# Fitting an antibody Fv to a TusA family sulfurtransferase

This site asks a binder to cover a nonpolar patch while accommodating the acidic side chains around it. The target is a sulfurtransferase TusA family protein from Candidatus Desantisbacteria, and the patch spans a loop and the adjoining helix. All structures here are computed, so every effect on binding is a prediction rather than a measurement.

Target sequence: MKVNATLDAVGLYCPVPVMLTTEKMKELKKGDTLEILTDDPDSLEDIPNWCKIADHRFLKIARENGIYRFYLQKESIDESN

Starting Fv: VH: QVQLQESGPGLVKPSETLSLTCTVSGFISRNSLLHWVRQAPGKGLEWLGVILESGRAFYNTPFTSRLTISVDTSKNQFSLKLSSVTAADTAVYYCARFEIGREPHWGQGTLVTVSS VL: EIVLTQSPDFQSVTPKEKVTITCRASQSVSSRLHWYQQKPDQSPKLLIKHATTLESGIPSRFSGSGSGTDFTLTINSLEAEDAATYYCQQYKQFPLTFGQGTKLEIK

Modelled complex:
């Protein structure tokens, strides 16, 4: 999958990966795809939940050698919604 | 032995800037979360903020206007500057490092007294 | 901000008794809660991570339970060296917050 940005959060743990995801998504435009790399199991709950609350699109997740790769697409531009 | 060591003045005058440095034995890696926590005498623990190896910092809300945390990976140090201090800022200040596995390592703490 | 409220604030206990300390969160923290022990003039020491996982080197008389908003630290047979102040701490979100502490004293 071609992505517009990648966030490498490997080695960081809750709540840091989702906090960095939130900030990175603010830099993106509607329709942009964000790839997020993390090895923190708490991200399996945090990133999809944040994506839903922020009204962005969750595309897919892949796992390889203990690394999770989340693929999100920016939909909402208004941070308050 | 892996340790964090706080250093800085133990006495700071009101309205001045409290400045502390934490020296980390070993090196600061990309997965290090470098925290400052304080404890006023006889009181509980208060989280001040955290900094990543990258220099990205997150602060507790009451401190966003007065607190700066910085990191110097070449010196294996991170620091705290708290401006415009009052007697309410008198506390033991701890630095702490979290690594893979989420085991925190705490410094011994240093008492900073804000007094004329 | 997630507020953690511990109960009791203070407890005087006899050795070998069971001690229970509770921590209630103002909103769900899932299982993202640590328990610390702090003795006078010492830095905090991690006892329980992720609500229920005993930290390496901590005696098995300590255990943690709960999820969501209600958490419990249990000391099944109190030892004299367990006299300390105990704190819960959530890491679900920033700012990281601590409970107000529970002081245990030996009778």
């Amino acid at each position: 999958m071609k992505v517009n940005a990648t966030l490498d959060a490997v080695g960081l743990y809750c709540p840091v990966p989702v906090m960095l995801t939130t900030e990175k998504m603010k830099e993106l435009k509607k329709g942009d795809t964000l790839e997020i790399l993390t090895d923190d199991p708490d991200s399996l709950e945090d990133i999809p939940n944040w994506c839903k609350i922020a009204d962005h699109r969750f595309l897919k997740i892949a796992r390889e050698n203990g690394i999770y790769r989340f693929y999100l697409q920016k939909e909402s531009i208004d941070e308050s919604n | 032995q892996v340790q964090l060591q706080e250093s800085g003045p133990g006495l700071v005058k009101p309205s001045e800037t409290l400045s502390l440095t934490c020296t980390v034995s070993g090196f600061i890696s990309r997965n290090s979360l470098l925290h400052w926590v304080r404890q006023a005498p006889g009181k509980g623990l208060e989280w001040l903020g955290v900094i990543l190896e990258s220099g990205r910092a997150f602060y507790n809300t009451p401190f966003t206007s007065r607190l700066t945390i910085s990191v110097d990976t070449s010196k294996n140090q991170f620091s705290l500057k708290l401006s415009s201090v009052t007697a309410a800022d008198t506390a033991v200040y701890y630095c702490a490092r979290f690594e893979i596995g989420r085991e925190p390592h705490w410094g011994q703490g240093t008492l900073v007294t804000v007094s004329s | 901000e997630i507020v953690l409220t511990q109960s009791p604030d203070f407890q005087s206990v006899t050795p070998k008794e069971k001690v229970t300390i509770t921590c209630r969160a103002s909103q769900s923290v899932s299982s993202r809660l640590h328990w610390y022990q702090q003795k006078p003039d010492q830095s905090p020491k991690l006892l329980i991570k992720h609500a229920t996982t005993l930290e390496s080197g901590i005696p098995s008389r300590f255990s943690g339970s709960g999820s969501g908003t209600d958490f419990t630290l249990t000391i099944n047979s109190l030892e004299a060296e367990d006299a300390a102040t105990y704190y819960c701490q959530q890491y679900k979100q920033f700012p990281l917050t601590f409970g107000q502490g529970t002081k245990l004293e030996i009778k």

Binder residues are marked VH or VL, and unmarked residues belong to the target. Numbering runs sequentially along each chain and follows no antibody scheme. The starting Fv is the current lead until a trial improves on it.

## 1. VH Arg30Gly/VH Arg56Gln/VL Lys92Glu

VH Arg30 forms a salt bridge with Asp8 and hydrogen-bonds to the backbone of Asp8 and Val10. VH Arg56 pairs with Glu23, while VL Lys92 grazes Cys14, Pro15 and Asp46. Predicted binding is weaker, and the complex cannot be placed reliably. All three swaps make the binder more negative, which probably suits this acidic site poorly.

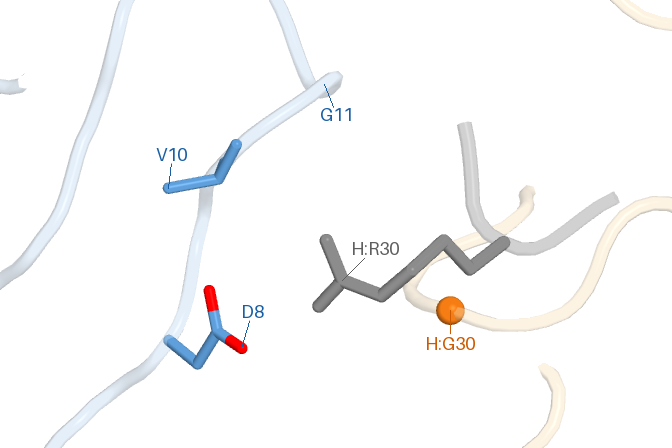
VH Arg30Gly is shown with the old side chain in gray, the new residue in orange, and target Asp8, Val10 and Gly11 in blue. These views use one predicted model apiece and draw its polar contacts as dashes; some don't hold up in repeat predictions, and the text doesn't count them.

## 2. VH Asn31Gly/VH Phe58Trp

VH Asn31 rests against Gly11, and VH Phe58 against Met19 and Leu20. The pair is predicted to be advantageous and becomes the current lead. VH Gly31 only skims the target, but VH Trp58 adds Val16 packing and a hydrogen bond to Glu23, and VH Arg30 now reaches Leu12. The larger indole with its NH donor is a plausible cause, though neither swap is tested alone.

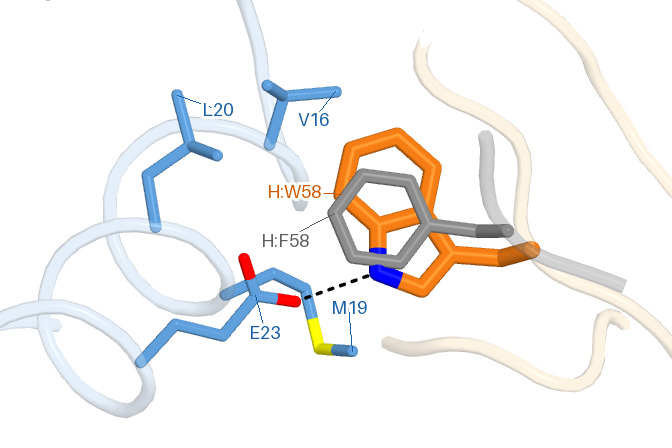
VH Phe58Trp is shown with Val16, Met19, Leu20 and Glu23.

## 3. VH Trp58Phe/VH Gly101Asp

VH Trp58 covers Val16, Met19 and Leu20 and bonds to Glu23, whereas VH Gly101 has no lasting contact. These swaps are predicted to be harmful. VH Phe58 retains only Met19, and VH Asp101 finds no partner. Reduced coverage of the helix may be responsible, as may the added negative charge.

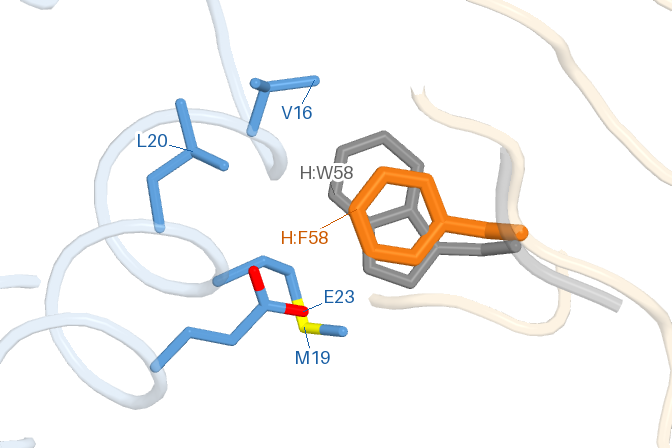
VH Trp58Phe appears beside Val16, Met19, Leu20 and Glu23.

## 4. VH Arg56Asn/VH Trp58Val

Both CDR-H2 residues engage Glu23, and the tryptophan also lies across the helix. Predicted binding is much weaker. VH Asn56 merely brushes Leu20, and VH Val58 packs against Met19 alone. The shorter side chains apparently give up both the hold on Glu23 and much of the nonpolar contact.

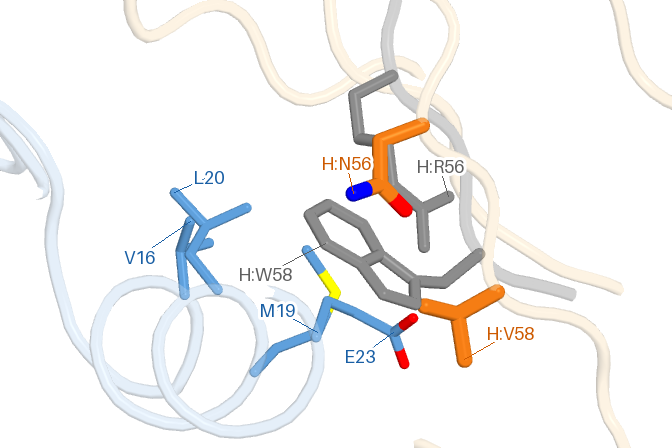
VH Arg56Asn/VH Trp58Val is drawn with Val16, Met19, Leu20 and Glu23.

## 5. VH Leu52Asp/VL Gln93Val

VH Leu52 sits against Val16, and VL Gln93 grazes Pro15. The combination is predicted to be severely damaging. VL Val93 keeps that faint contact, but VH Asp52 disengages, and both VH Arg56 and VH Trp58 lose Glu23. A carboxylate is costly to desolvate beside a nonpolar patch and may unsettle the rest of CDR-H2.

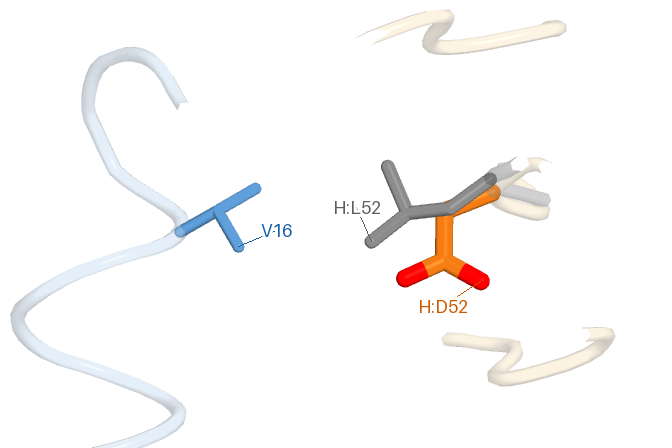
VH Leu52Asp is shown with Val16.

## 6. VH Leu33Trp/VH Trp58Phe/VL Tyr91Thr

VH Leu33 lightly touches Cys14 and Val16, VL Tyr91 skims Cys14 and Pro15, and VH Trp58 spans the helix. Predicted binding is far weaker. No trustworthy arrangement of the complex emerges, so contacts cannot explain the result. Crowding by VH Trp33 could compound the loss of the indole at VH 58.

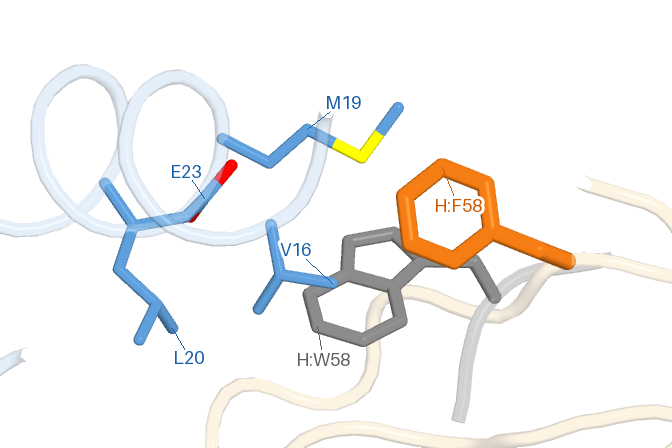
VH Trp58Phe is drawn with Val16, Met19, Leu20 and Glu23.

## 7. VH Arg30Asn

VH Arg30 pairs with Asp8, bonds to the Asp8 and Val10 backbone, and leans on Leu12. This single swap is predicted to be harmful. VH Asn30 scarcely reaches Val10, and VH Trp58 loses its Glu23 hydrogen bond. Asparagine can donate hydrogen bonds, but it is uncharged and probably too short to hold this loop.

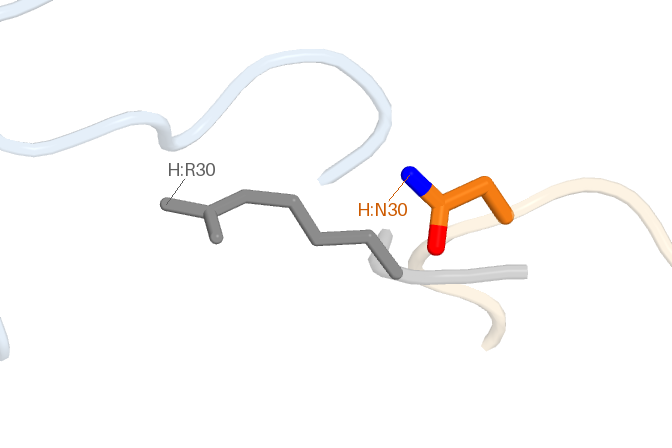
VH Arg30Asn is shown with the old binder overlaid on the new pose.

## 8. VL Arg32Lys

VL Arg32 packs against Cys14 and Asp42 and forms salt bridges with Asp42, Glu45 and Asp46. Lysine is predicted to be tolerated, with no clear change, so the current lead keeps arginine. VL Lys32 retains only Cys14 and Asp46. A positive charge near this acidic cluster may matter more than the exact set of bridges.

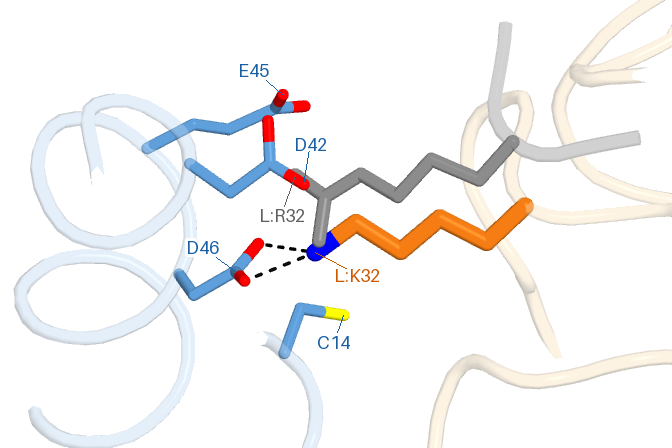
VL Arg32Lys appears with Cys14, Asp42, Glu45 and Asp46.

## 9. VH Ile100Lys

VH Ile100, in CDR-H3, lies against Tyr13. Predicted binding is stronger, and the swap enters the current lead. VH Lys100 also lies against Tyr13 and gains no salt bridge, so the contacts leave the improvement unexplained. Its methylene chain may preserve the packing while its charge complements the acidic site at longer range.

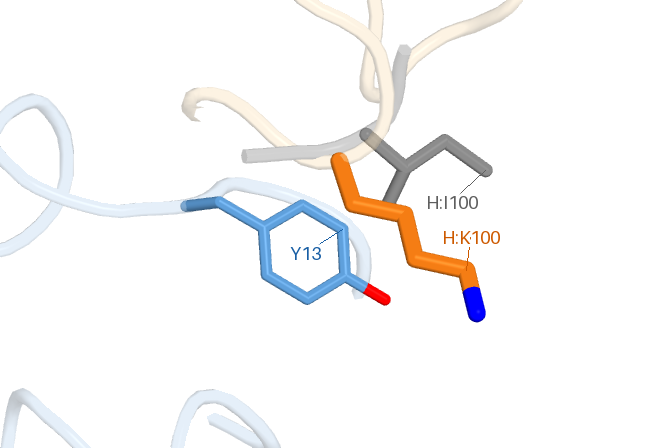
VH Ile100Lys is shown with Tyr13.

## 10. VH Arg56Lys/VH Arg102Gly

VH Arg56 pairs with Glu23, while VH Arg102 has no stable partner on the target. The swaps are predicted to be harmless but bring no gain and are not kept. VH Lys56 preserves the salt bridge, suggesting that either cation serves. VH Phe98 and VH Glu99 gain backbone hydrogen bonds to Tyr13, perhaps offsetting the lost charge.

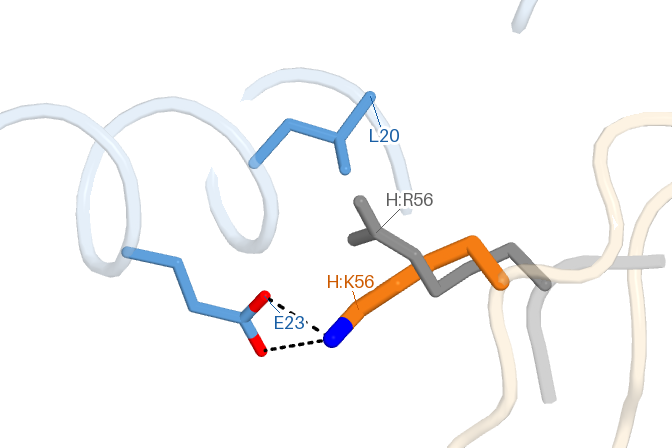
VH Arg56Lys is drawn with Leu20 and Glu23.

## 11. VH Arg30Lys/VH Leu33Thr/VL Gln93Leu

In the current lead, VH Arg30 bonds to the Asp8 and Val10 backbone, VH Leu33 meets Val16, and VL Gln93 grazes Pro15. Predicted binding is about the same, and nothing is carried forward. VH Lys30 bonds to the Val10 backbone and packs against Leu12, while the other new residues touch only lightly. A long cationic donor seems sufficient at VH 30.

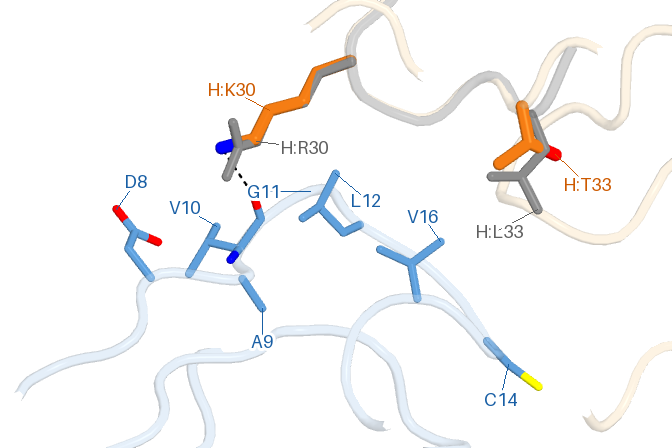
VH Arg30Lys/VH Leu33Thr appears with Asp8, Val10, Leu12 and Val16.

## 12. VH Arg30Ile/VH Lys100Leu

VH Arg30 holds the backbone of Asp8 and Val10, and VH Lys100 rests on Tyr13. Together the swaps are predicted to be very damaging. VH Ile30 only skims the loop, although VH Leu100 still packs against Tyr13. Lost hydrogen bonds and the removal of two positive charges are the likely costs.

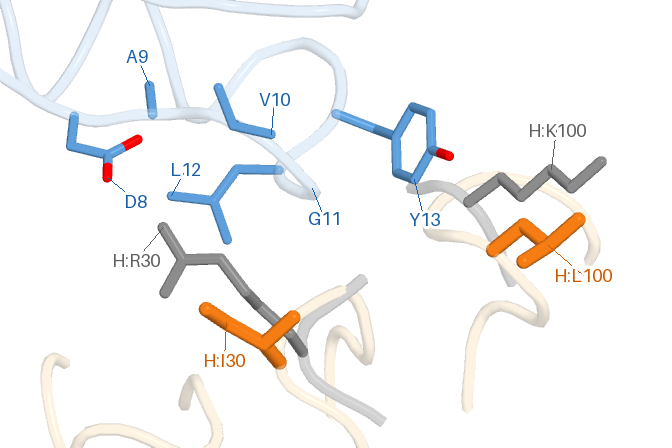
VH Arg30Ile/VH Lys100Leu is shown with Asp8, Val10, Leu12 and Tyr13.

## 13. VH Ser54Asn/VH Trp58Phe/VH Lys100Leu

VH Ser54 makes no persistent contact, VH Trp58 covers the helix, and VH Lys100 meets Tyr13. Predicted binding is much weaker. VH Asn54 stays unengaged, VH Phe58 keeps only Met19, VH Leu100 hardly reaches Tyr13, and VH Leu52 loses Val16. Loosening both helix and loop contacts probably accounts for the size of the drop.

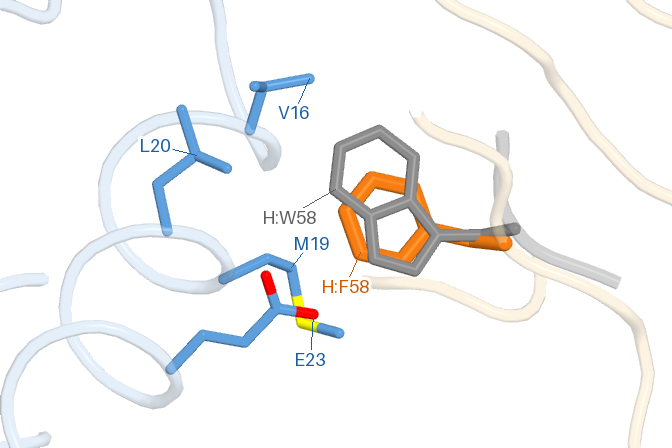
VH Trp58Phe is shown with Val16, Met19, Leu20 and Glu23.

## 14. VH Lys100Leu/VH Gly101Tyr

VH Lys100 packs against Tyr13, and its neighbor VH Gly101 has no steady partner. The pair is predicted to be harmful. VH Leu100 only brushes Tyr13, and VH Tyr101 does not settle on the target. The loop seems to give up a charge without getting any packing in return.

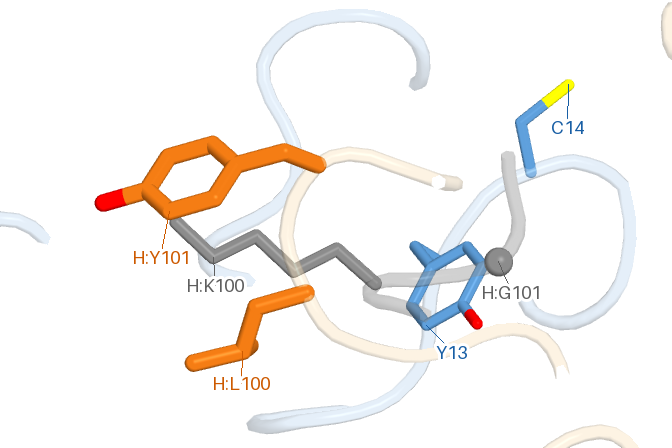
VH Lys100Leu/VH Gly101Tyr is drawn with Tyr13 and Cys14.

## 15. VH Gly31Ser/VH Lys100Val/VL Lys92Phe

VH Gly31 grazes Gly11, VH Lys100 lies on Tyr13, and VL Lys92 skirts Cys14, Pro15, Glu45 and Asp46. Predicted binding is weaker. VH Ser31 picks up Tyr13 as VH Val100 loses it, and VL Phe92 remains peripheral. Removing two lysines may outweigh the new contact.

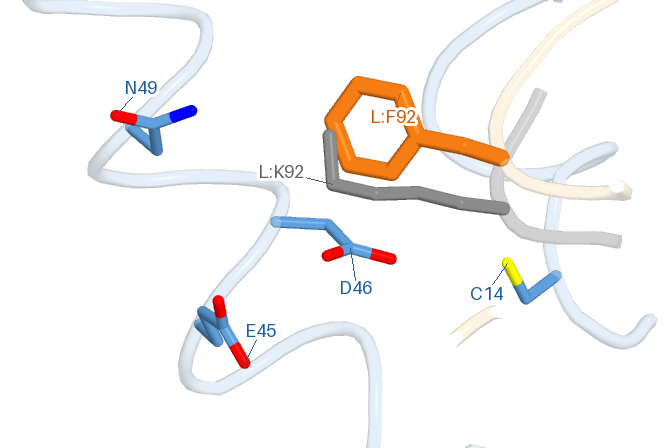
VL Lys92Phe appears with Cys14, Glu45, Asp46 and Asn49.

## 16. VH Gly31Tyr/VL Gln93Ile

VH Gly31 and VL Gln93 make glancing contact with Gly11 and Pro15, respectively. The swaps are predicted to be tolerated without benefit, and the current lead stands. VH Tyr31 packs against Val10 and Gly11, but VH Arg30 loses its Val10 hydrogen bond and VL Phe94 loses Val16. Gains and losses appear to cancel.

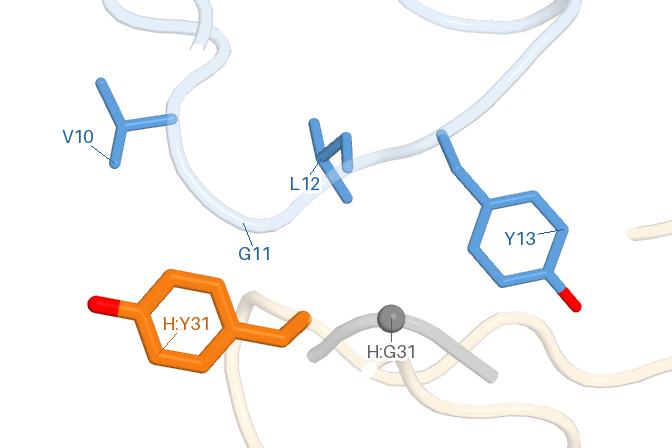
VH Gly31Tyr is shown with Val10, Gly11, Leu12 and Tyr13.

## 17. VH Ser29Asp/VH Ser32Asn/VH Arg56Lys

Neither CDR-H1 serine contacts the target consistently, and VH Arg56 pairs with Glu23. The set is predicted to be helpful and joins the current lead. VH Lys56 keeps the salt bridge while VH Asp29 and VH Asn32 remain unengaged, so contacts do not account for the gain. An effect on CDR-H1 shape is possible, but no single swap can be credited.

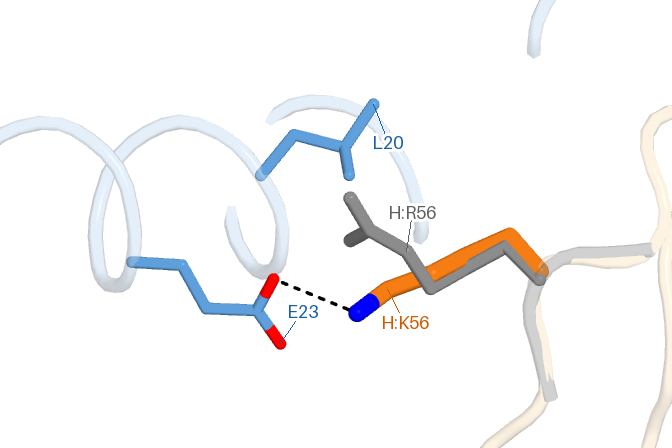
VH Arg56Lys appears with Leu20 and Glu23.

## 18. VH Lys56Val/VH Lys100Leu/VH Gly101Phe

VH Lys56 pairs with Glu23, VH Lys100 rests on Tyr13, and VH Gly101 skims Tyr13 and Cys14. Predicted binding is far weaker. None of the new residues holds the target, and VH Trp58 loses its bond to Glu23. VH Leu33 and VH Phe98 gain contacts, apparently too little to replace what the lysines provide.

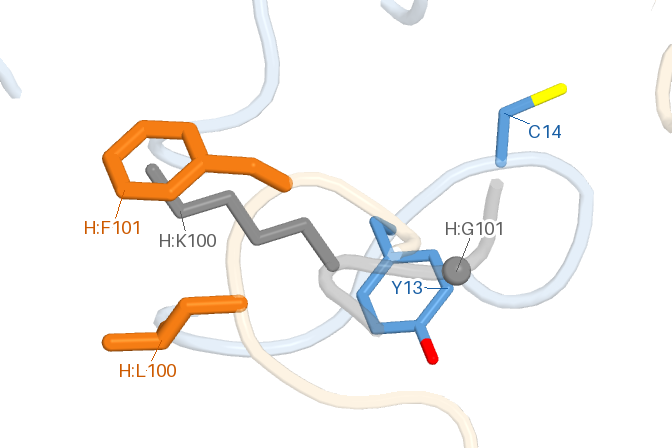
VH Lys100Leu/VH Gly101Phe is drawn with Tyr13 and Cys14.

## The resulting design

The best design comes from trial 17, and its predicted binding is much stronger than that of the starting Fv. It carries Ser29Asp/Asn31Gly/Ser32Asn/Arg56Lys/Phe58Trp/Ile100Lys in VH, leaves VL unchanged, and has a confidently modeled interface.

Final Fv: VH: QVQLQESGPGLVKPSETLSLTCTVSGFIDRGNLLHWVRQAPGKGLEWLGVILESGKAWYNTPFTSRLTISVDTSKNQFSLKLSSVTAADTAVYYCARFEKGREPHWGQGTLVTVSS VL: EIVLTQSPDFQSVTPKEKVTITCRASQSVSSRLHWYQQKPDQSPKLLIKHATTLESGIPSRFSGSGSGTDFTLTINSLEAEDAATYYCQQYKQFPLTFGQGTKLEIK

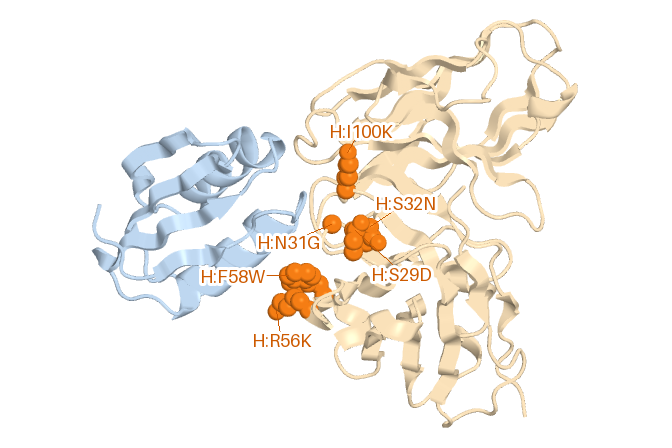
The final complex is shown with the target in pale blue, the binder in pale orange, and side chains that differ from the start as orange spheres.

## What this target wants from a binder

The predictions favor a nonpolar center bordered by long, positive side chains. In the center, VH Trp58 covers Val16, Met19 and Leu20 and hydrogen-bonds to Glu23. Every trial that shrinks it has weaker predicted binding, although each includes other swaps. VH Leu52 adds packing against Val16, and VL Phe94, which is never varied, covers Pro15, Val16 and Met19.

Around the edge, the models accept arginine or lysine at VH 30 for the backbone around Val10, at VH 56 for Glu23, and at VL 32 for the acidic cluster of Asp42, Glu45 and Asp46. VL Ser30 adds a hydrogen bond to Glu45. At VH 100, beside Tyr13, lysine is favored over isoleucine.

The predictions argue against an acid at VH 52, a smaller side chain at VH 58, and short or purely nonpolar replacements for the cations at VH 30, VH 56 and VH 100.